A nanobody against a Clp R domain-containing protein

A glutamate near the end of a helix is the most distinctive residue of this site, offering a negative charge right beside a patch of nonpolar and aromatic side chains. It belongs to the target, a Clp R domain-containing protein from Pentapetalae, and the binder is a nanobody of 112 residues. All the structures here are computed, and every change in binding is a prediction rather than a measurement.

Target sequence: MKHNRKENKSRKITHKTNEAIAGAYERATSLGHAQFTLLQLAVSLISDSQGIFYQAISNSDCGSAAQYVDGVFHQALKKLPAQSPAPNQVRASYSLIKAIRRAQAVQQSRGDTHLAVDQLILGLLEDSQITDLLEEVGVTPAKVKFEVEMLRGKEGKKVESASGGHYISSIKIIWD

Starting nanobody sequence: EVQLVESGGGLVQAGGSLRLSCVASGITRKPRLMAWYRQPPGNERDWVATIYLDATFYADSVKGRFTVSRDNAKNTLYLQMNSLEPEDTATYYCWDARNKIWGQGTLVTVSS

Folding the sequences together gives this model.
Amino acid sequence: MKHNRKENKSRKITHKTNEAIAGAYERATSLGHAQFTLLQLAVSLISDSQGIFYQAISNSDCGSAAQYVDGVFHQALKKLPAQSPAPNQVRASYSLIKAIRRAQAVQQSRGDTHLAVDQLILGLLEDSQITDLLEEVGVTPAKVKFEVEMLRGKEGKKVESASGGHYISSIKIIWD
Amino acid sequence: EVQLVESGGGLVQAGGSLRLSCVASGITRKPRLMAWYRQPPGNERDWVATIYLDATFYADSVKGRFTVSRDNAKNTLYLQMNSLEPEDTATYYCWDARNKIWGQGTLVTVSS
């Protein structure tokens, strides 16, 4: 099997994944944050009330839990270091890179050609800052993980629509 | 063990006011998000108000009439309820989200 990360094609992402990451990066730049972290991504994912993260949290707890998660992530976002004027380019934090790598590992183990949003969420749920914030509002990270896996497993979809081969590198996240 | 004890409920006429208290004890982790819920007779438990740090959130039915606040030194959550209506009749429960603990409830009855 190929050992080069580029040869594994793990950098291809779905349109929805690209939208989430691009929206999170734009939020980091517009707020002048010094780094692009898991928090901007978490906010991007929870803000889509039709998205998997919102649904998984709602399924793991009462229906209002997802909006509390949105609130706690925004409060944490306010504490991130920011610059004025905003930096020309916002670098990815180590924790964000690790989360994306964890998501890519899940992608590869499932044989998926594209990194999907659910895999990104699974990578996010291994980060202690994210899980601590979920706990603050009464959301159990293990239950959320279970619900994410149930949503994928019940739908049985390992194929994702590849409407134009998006690449994670096209969002200017530092890799390798 | 963490316990939440509500108090301040009672019978009040429409247009009146009550202040509910919820005292937390046995805390192993400091509460972060706390909320008030209410359960009208024969109905499901409904969200009323939430406090997280210095941010407050309210159900539309209580906005402008109810105020949630807390005193962290006393580990006490408050709900000031003004301009009470008969539809506010319910058992009111305190919720500590981080510790996943409900209080036992305090009954509020608003007569017309």

Residues are numbered sequentially along each chain, not by an antibody scheme. The glutamate is the target's Glu136, and the nearby patch consists of its Tyr68, Val72 and Val137. In the starting model, the binder's three complementarity-determining regions (CDRs) all take part. In CDR1, Arg32 forms a salt bridge with Glu136, while Leu33 lies against Tyr68 and Val137. In CDR2, Thr50 meets Tyr68, and Tyr52 rests on Val72 and hydrogen-bonds to Glu136. In CDR3, Ala97 touches Val137 and Arg98 touches Glu136.

Each variant is built on the best design so far, called the template, and is compared with it. Swaps are always in the binder.

1. In the variant with tyrosine in place of Arg32, predicted recognition of the target is poorer. In the template, this CDR1 arginine lies along the target's Glu136 and pairs with its charge. Tyrosine is large and can donate a hydrogen bond, but it is neutral and cannot form that salt bridge. The variant has no reliable modelled position on the target, so there are no new contacts to inspect. A reasonable inference is that the starting interface leans on the charge pair. The template keeps Arg32.

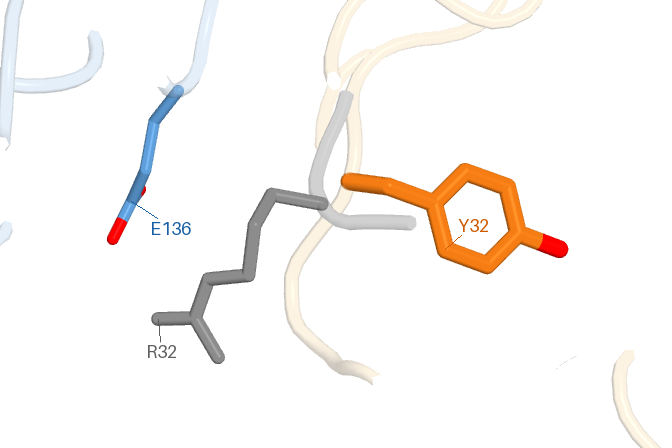
Tyrosine in place of Arg32 near Glu136, with the old side chain in gray, the new one in orange and the target's residues in blue. These views use one predicted model apiece and draw its polar contacts as dashes; the text follows the consensus of the predictions, so the two can differ.

2. When histidine in place of Arg32 is introduced into the template, predicted binding declines. Histidine is sometimes grouped with the basic residues, but it is mostly uncharged at neutral pH and has a much shorter reach than arginine. It is therefore an unlikely substitute in the salt bridge to the target's Glu136. Again the complex cannot be modelled with confidence, which fits the same inference, and the swap is dropped.

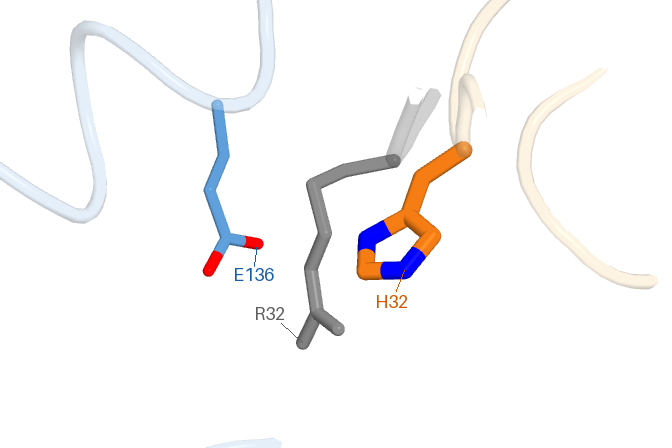
Histidine in place of Arg32, shown with the target's Glu136.

3. Summary for leucine in place of Thr50: a large predicted improvement. Both the old and the new side chain at this CDR2 position contact the target's Tyr68. Threonine is short and partly polar, whereas leucine reaches further and offers a wholly nonpolar surface, which probably suits the aromatic ring better. The binder's framework, the scaffold that carries the CDRs, also gains contacts: Tyr37 touches and hydrogen-bonds to the target's Ser64, and Trp47 settles against Gln67. The gain may thus reflect better seating of this whole face of the nanobody. Leu50 enters the template.

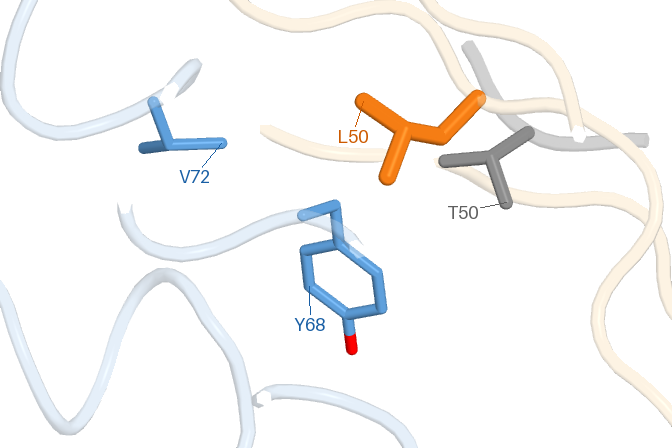
Leucine in place of Thr50, shown with the target's Tyr68 and Val72.

4. Binding is evaluated for leucine in place of Phe57 together with tyrosine in place of Arg98, a pair that badly hurts predicted binding. In the current template, Phe57 of CDR2 covers the target's Gly71, Val72 and Gln75, and Arg98 of CDR3 forms a salt bridge with Glu136. The variant gives up both a flat ring and a positive charge, and no dependable arrangement of the complex emerges. Either loss could matter, and this comparison cannot divide the blame. Neither swap is kept.

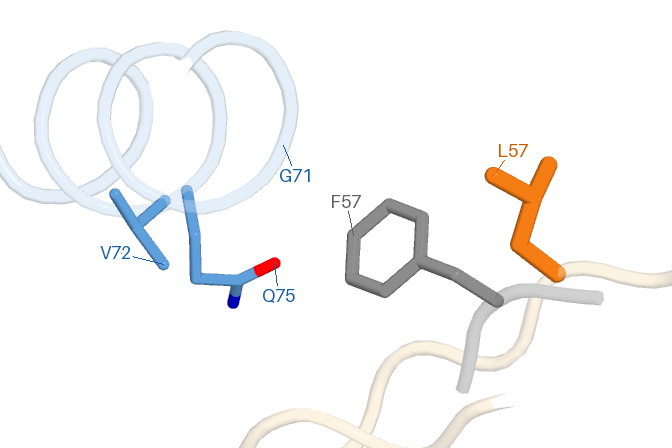
Leucine in place of Phe57, shown with the target's Gly71, Val72 and Gln75.

5. With valine in place of Phe57 as the only swap, predicted affinity turns out far lower. This time the effect belongs to position 57 alone. The target's Gly71 has no side chain, so it leaves a flat stretch of helix where a ring can lie while also reaching Val72 and Gln75. Valine is nonpolar too, but it is probably too short to cover that stretch, and the model finds no convincing placement for the variant. Phe57 stays.

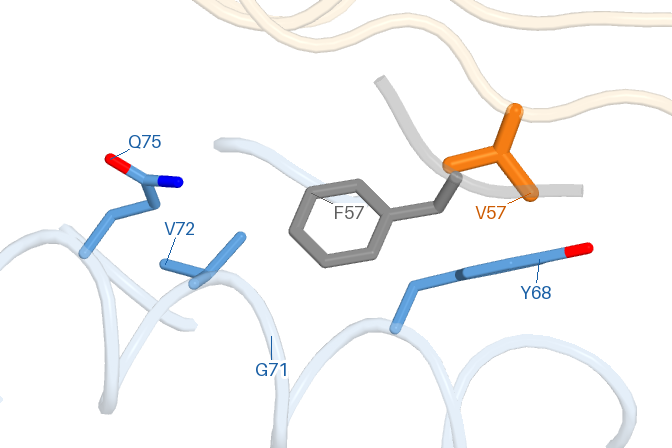
Valine in place of Phe57, shown with the target's Tyr68, Gly71, Val72 and Gln75.

6. Here threonine in place of Ala55 and glycine in place of Ala97 are examined together. Predicted binding is greatly diminished by them. In the template, Ala55 of CDR2 touches the target's Gln75, and Ala97 of CDR3 touches Val137. Threonine adds branched bulk at the first site, while glycine removes a methyl group and loosens the backbone at the second. Crowding, lost contact or both could be responsible, but the variant's position is too uncertain to tell. Both swaps are discarded.

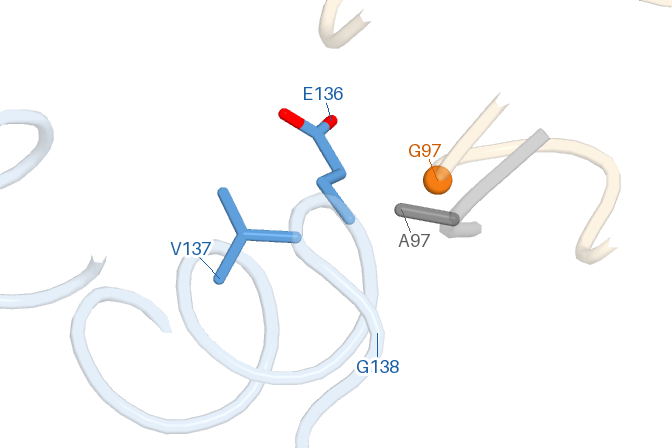
Glycine in place of Ala97, shown with the target's Glu136, Val137 and Gly138.

7. In the variant with alanine in place of Leu33, predicted recognition of the target is better. In the template, the CDR1 leucine contacts the target's Val137. Alanine keeps that contact, and its backbone now hydrogen-bonds to the backbone of Glu136. Elsewhere, the binder's Tyr52 gains contact with Leu133 and its Trp95 with Val137, while Tyr37 lets go of Ser64 and Tyr52 loses a contact with Gln75. The smaller side chain seems to let the binder settle closer to the end of the target's helix, so that removing atoms improves the fit. Ala33 is carried forward.

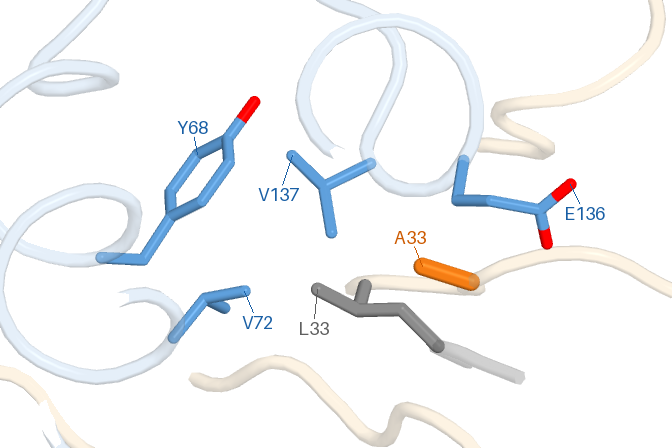
Alanine in place of Leu33, shown with the target's Tyr68, Val72, Glu136 and Val137.

8. When glycine in place of Ala33 is introduced into the template, predicted binding declines. The backbone hydrogen bond to the target's Glu136 survives, but the contact with Val137 disappears along with the methyl group. Glycine may also make CDR1 more flexible. Read alongside leucine and alanine, this suggests that position 33 needs a side chain small enough to allow a close approach yet able to touch the valine. The template retains Ala33.

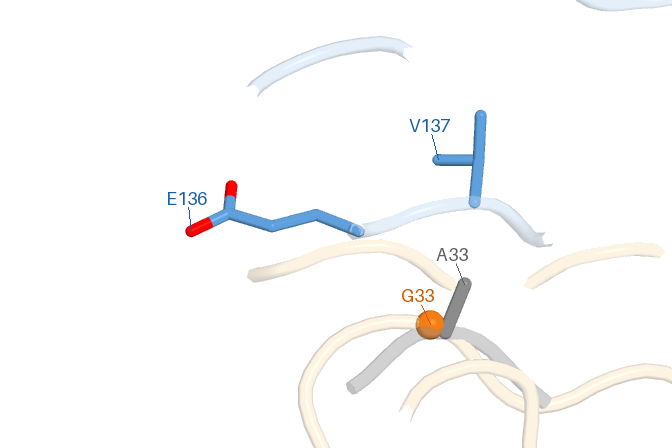
Glycine in place of Ala33, shown with the target's Glu136 and Val137.

9. Summary for leucine in place of Tyr52: a large predicted setback. This CDR2 tyrosine lies against the target's Val72, Leu133, Glu136 and Val137, linking two helical stretches of the site. Its ring suits the nonpolar residues, and its hydroxyl suits the neighbouring glutamate. Leucine offers neither the broad ring nor the polar tip, which plausibly explains why the variant cannot be placed on the target with any certainty. Tyr52 remains.

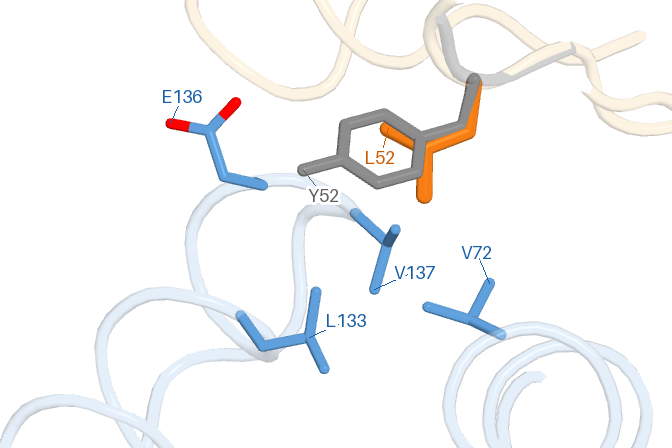
Leucine in place of Tyr52, with the variant laid onto the template's pose beside the target's Val72, Leu133, Glu136 and Val137.

10. Binding is evaluated for tyrosine in place of Phe57, which is predicted neither to help nor to hurt appreciably. The new ring covers the target's Gly71, Val72 and Gln75 just as the old one does, and the added hydroxyl finds no evident partner. Set against the valine variant, this points to the aromatic ring as the feature that matters here. With nothing gained, the template keeps Phe57.

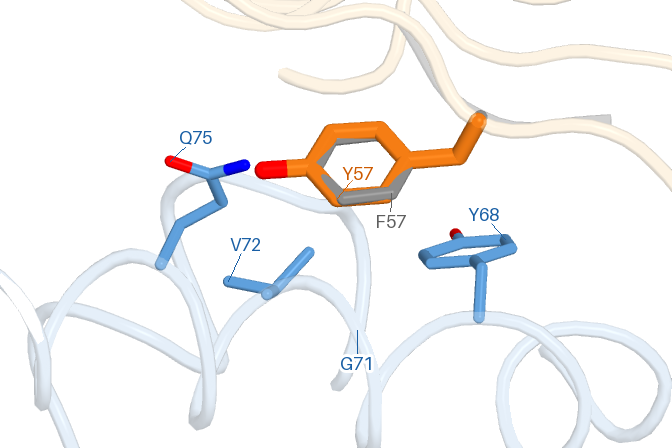
Tyrosine in place of Phe57, shown with the target's Tyr68, Gly71, Val72 and Gln75.

11. With glutamine in place of Met34 and glycine in place of Ala55, predicted affinity turns out higher. Position 34 in CDR1 makes no lasting contact with the target as either residue. At position 55, alanine rests on the target's Gln75, whereas glycine only grazes it. Meanwhile the binder's Asp54 gains a hydrogen bond to Gln75, and its Lys100 gains a salt bridge to Asp61. Glycine may let the CDR2 turn adjust so that Asp54 reaches its partner, but glutamine could also act indirectly, and neither swap is tested alone. Both enter the template.

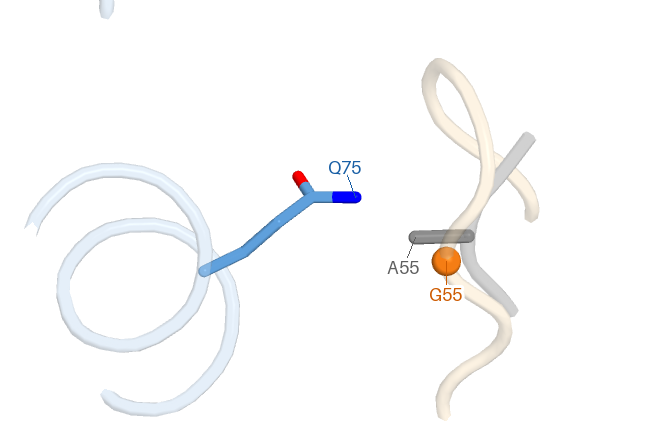
Glycine in place of Ala55, shown with the target's Gln75.

12. Here tyrosine in place of Arg32 is examined again, now in the updated template. Predicted binding is essentially unaffected by it. The salt bridge to the target's Glu136 is lost, but the ring lies against both Glu135 and Glu136. The same swap is harmful in the starting design, so the contacts acquired since then probably hold the binder well enough to make this charge pair dispensable. The effect of a swap depends on the interface around it. Arg32 stays, as tyrosine brings no advantage.

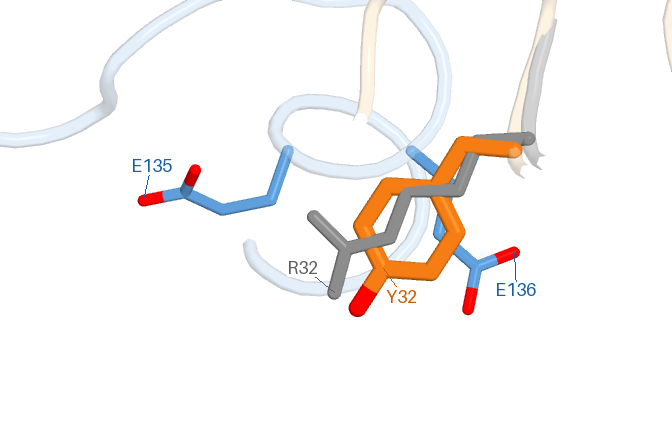
Tyrosine in place of Arg32, shown with the target's Glu135 and Glu136.

13. In the variant with glutamate in place of Asp54, predicted recognition of the target is intact, at about the template's level. The CDR2 aspartate hydrogen-bonds to the target's Gln75 and forms a salt bridge with Lys79. Glutamate, longer by one carbon, keeps the salt bridge but loses the hydrogen bond, and the backbone of the binder's Gly55 bonds to Gln75 instead. The binder's Lys100 also loses its salt bridge to Asp61. These changes appear roughly to cancel, and either acid seems an adequate partner for Lys79. Asp54 is retained.

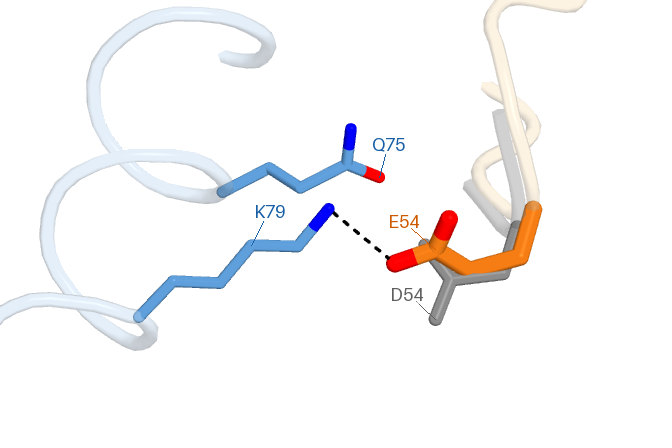
Glutamate in place of Asp54, shown with the target's Gln75 and Lys79.

14. When isoleucine in place of Leu50 is introduced into the template, predicted binding declines steeply. Leucine lies against the target's Tyr68, whereas the isoleucine variant yields no trustworthy model of the complex. The two side chains have the same atoms, so shape is the likely cause. Isoleucine branches at the first side-chain carbon, as the original threonine does, while leucine branches one carbon further out. That more distant branch may be what fits against the ring. Leu50 stays.

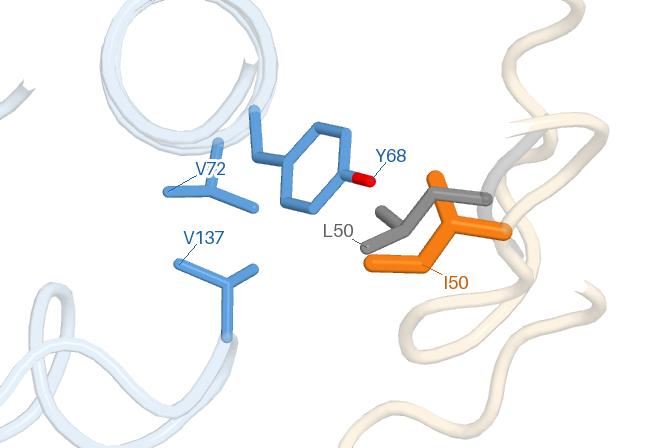
Isoleucine in place of Leu50, shown with the target's Tyr68, Val72 and Val137.

15. Summary for isoleucine in place of Leu53: a predicted setback. This CDR2 residue hardly engages the target, with leucine brushing Gln75 and Lys79 and isoleucine brushing Glu136. The larger changes lie elsewhere. The binder's Arg32 loses its salt bridge to Glu136, and Tyr52 loses close contact with Leu133 and Glu136. In exchange, Arg32 touches Glu135, Lys100 forms a salt bridge with that residue, and Trp102 meets Cys62. Branching close to the backbone may shift CDR2 and unseat the neighbouring Tyr52, at a cost the new contacts do not repay. The swap is not kept.

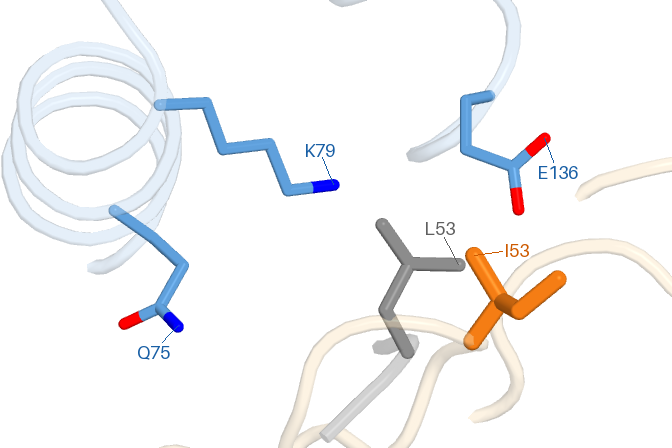
Isoleucine in place of Leu53, shown with the target's Gln75, Lys79 and Glu136.

The best design overall is variant 11, which carries alanine in place of Leu33, glutamine in place of Met34, leucine in place of Thr50 and glycine in place of Ala55. Its predicted binding is far better than that of the starting design, and its interface is modelled with confidence.

Final nanobody sequence: EVQLVESGGGLVQAGGSLRLSCVASGITRKPRAQAWYRQPPGNERDWVALIYLDGTFYADSVKGRFTVSRDNAKNTLYLQMNSLEPEDTATYYCWDARNKIWGQGTLVTVSS

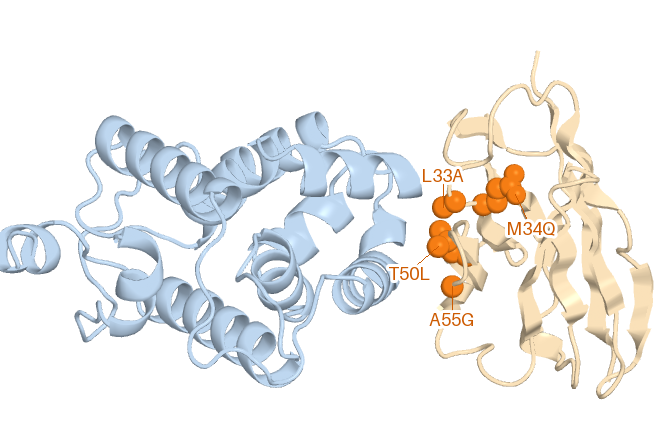
The whole final complex, with the target in pale blue, the binder in pale orange and the side chains that differ from the start as orange spheres.

For this target, the predictions favor a binder with a closely fitted nonpolar and aromatic centre. They favor leucine at position 50 against the target's Tyr68, tyrosine at 52 across Val72, Leu133, Glu136 and Val137, and phenylalanine or tyrosine at 57 over Gly71, Val72 and Gln75. At 33 they favor alanine, which touches Val137 while allowing a backbone hydrogen bond to Glu136. In the final model, the binder's Trp95 and Ala97 also cover Val137, and the framework residues Tyr37 and Trp47 extend the interface to Ser64 and Gln67.

Around that centre, the favored design matches the target's charges, with an acid at 54 facing Lys79, Lys100 facing Asp61 and Arg32 facing Glu136. Tyrosine serves about as well at 32, but only in the improved interface. Gln34 and Gly55 are supported only as a pair.

The predictions argue against threonine or isoleucine at 50, isoleucine at 53, replacing the ring at 52 or 57 with a smaller aliphatic side chain, and either leucine or glycine at 33. At the centre of this site, a side chain appears to need the right size and shape as well as nonpolar character.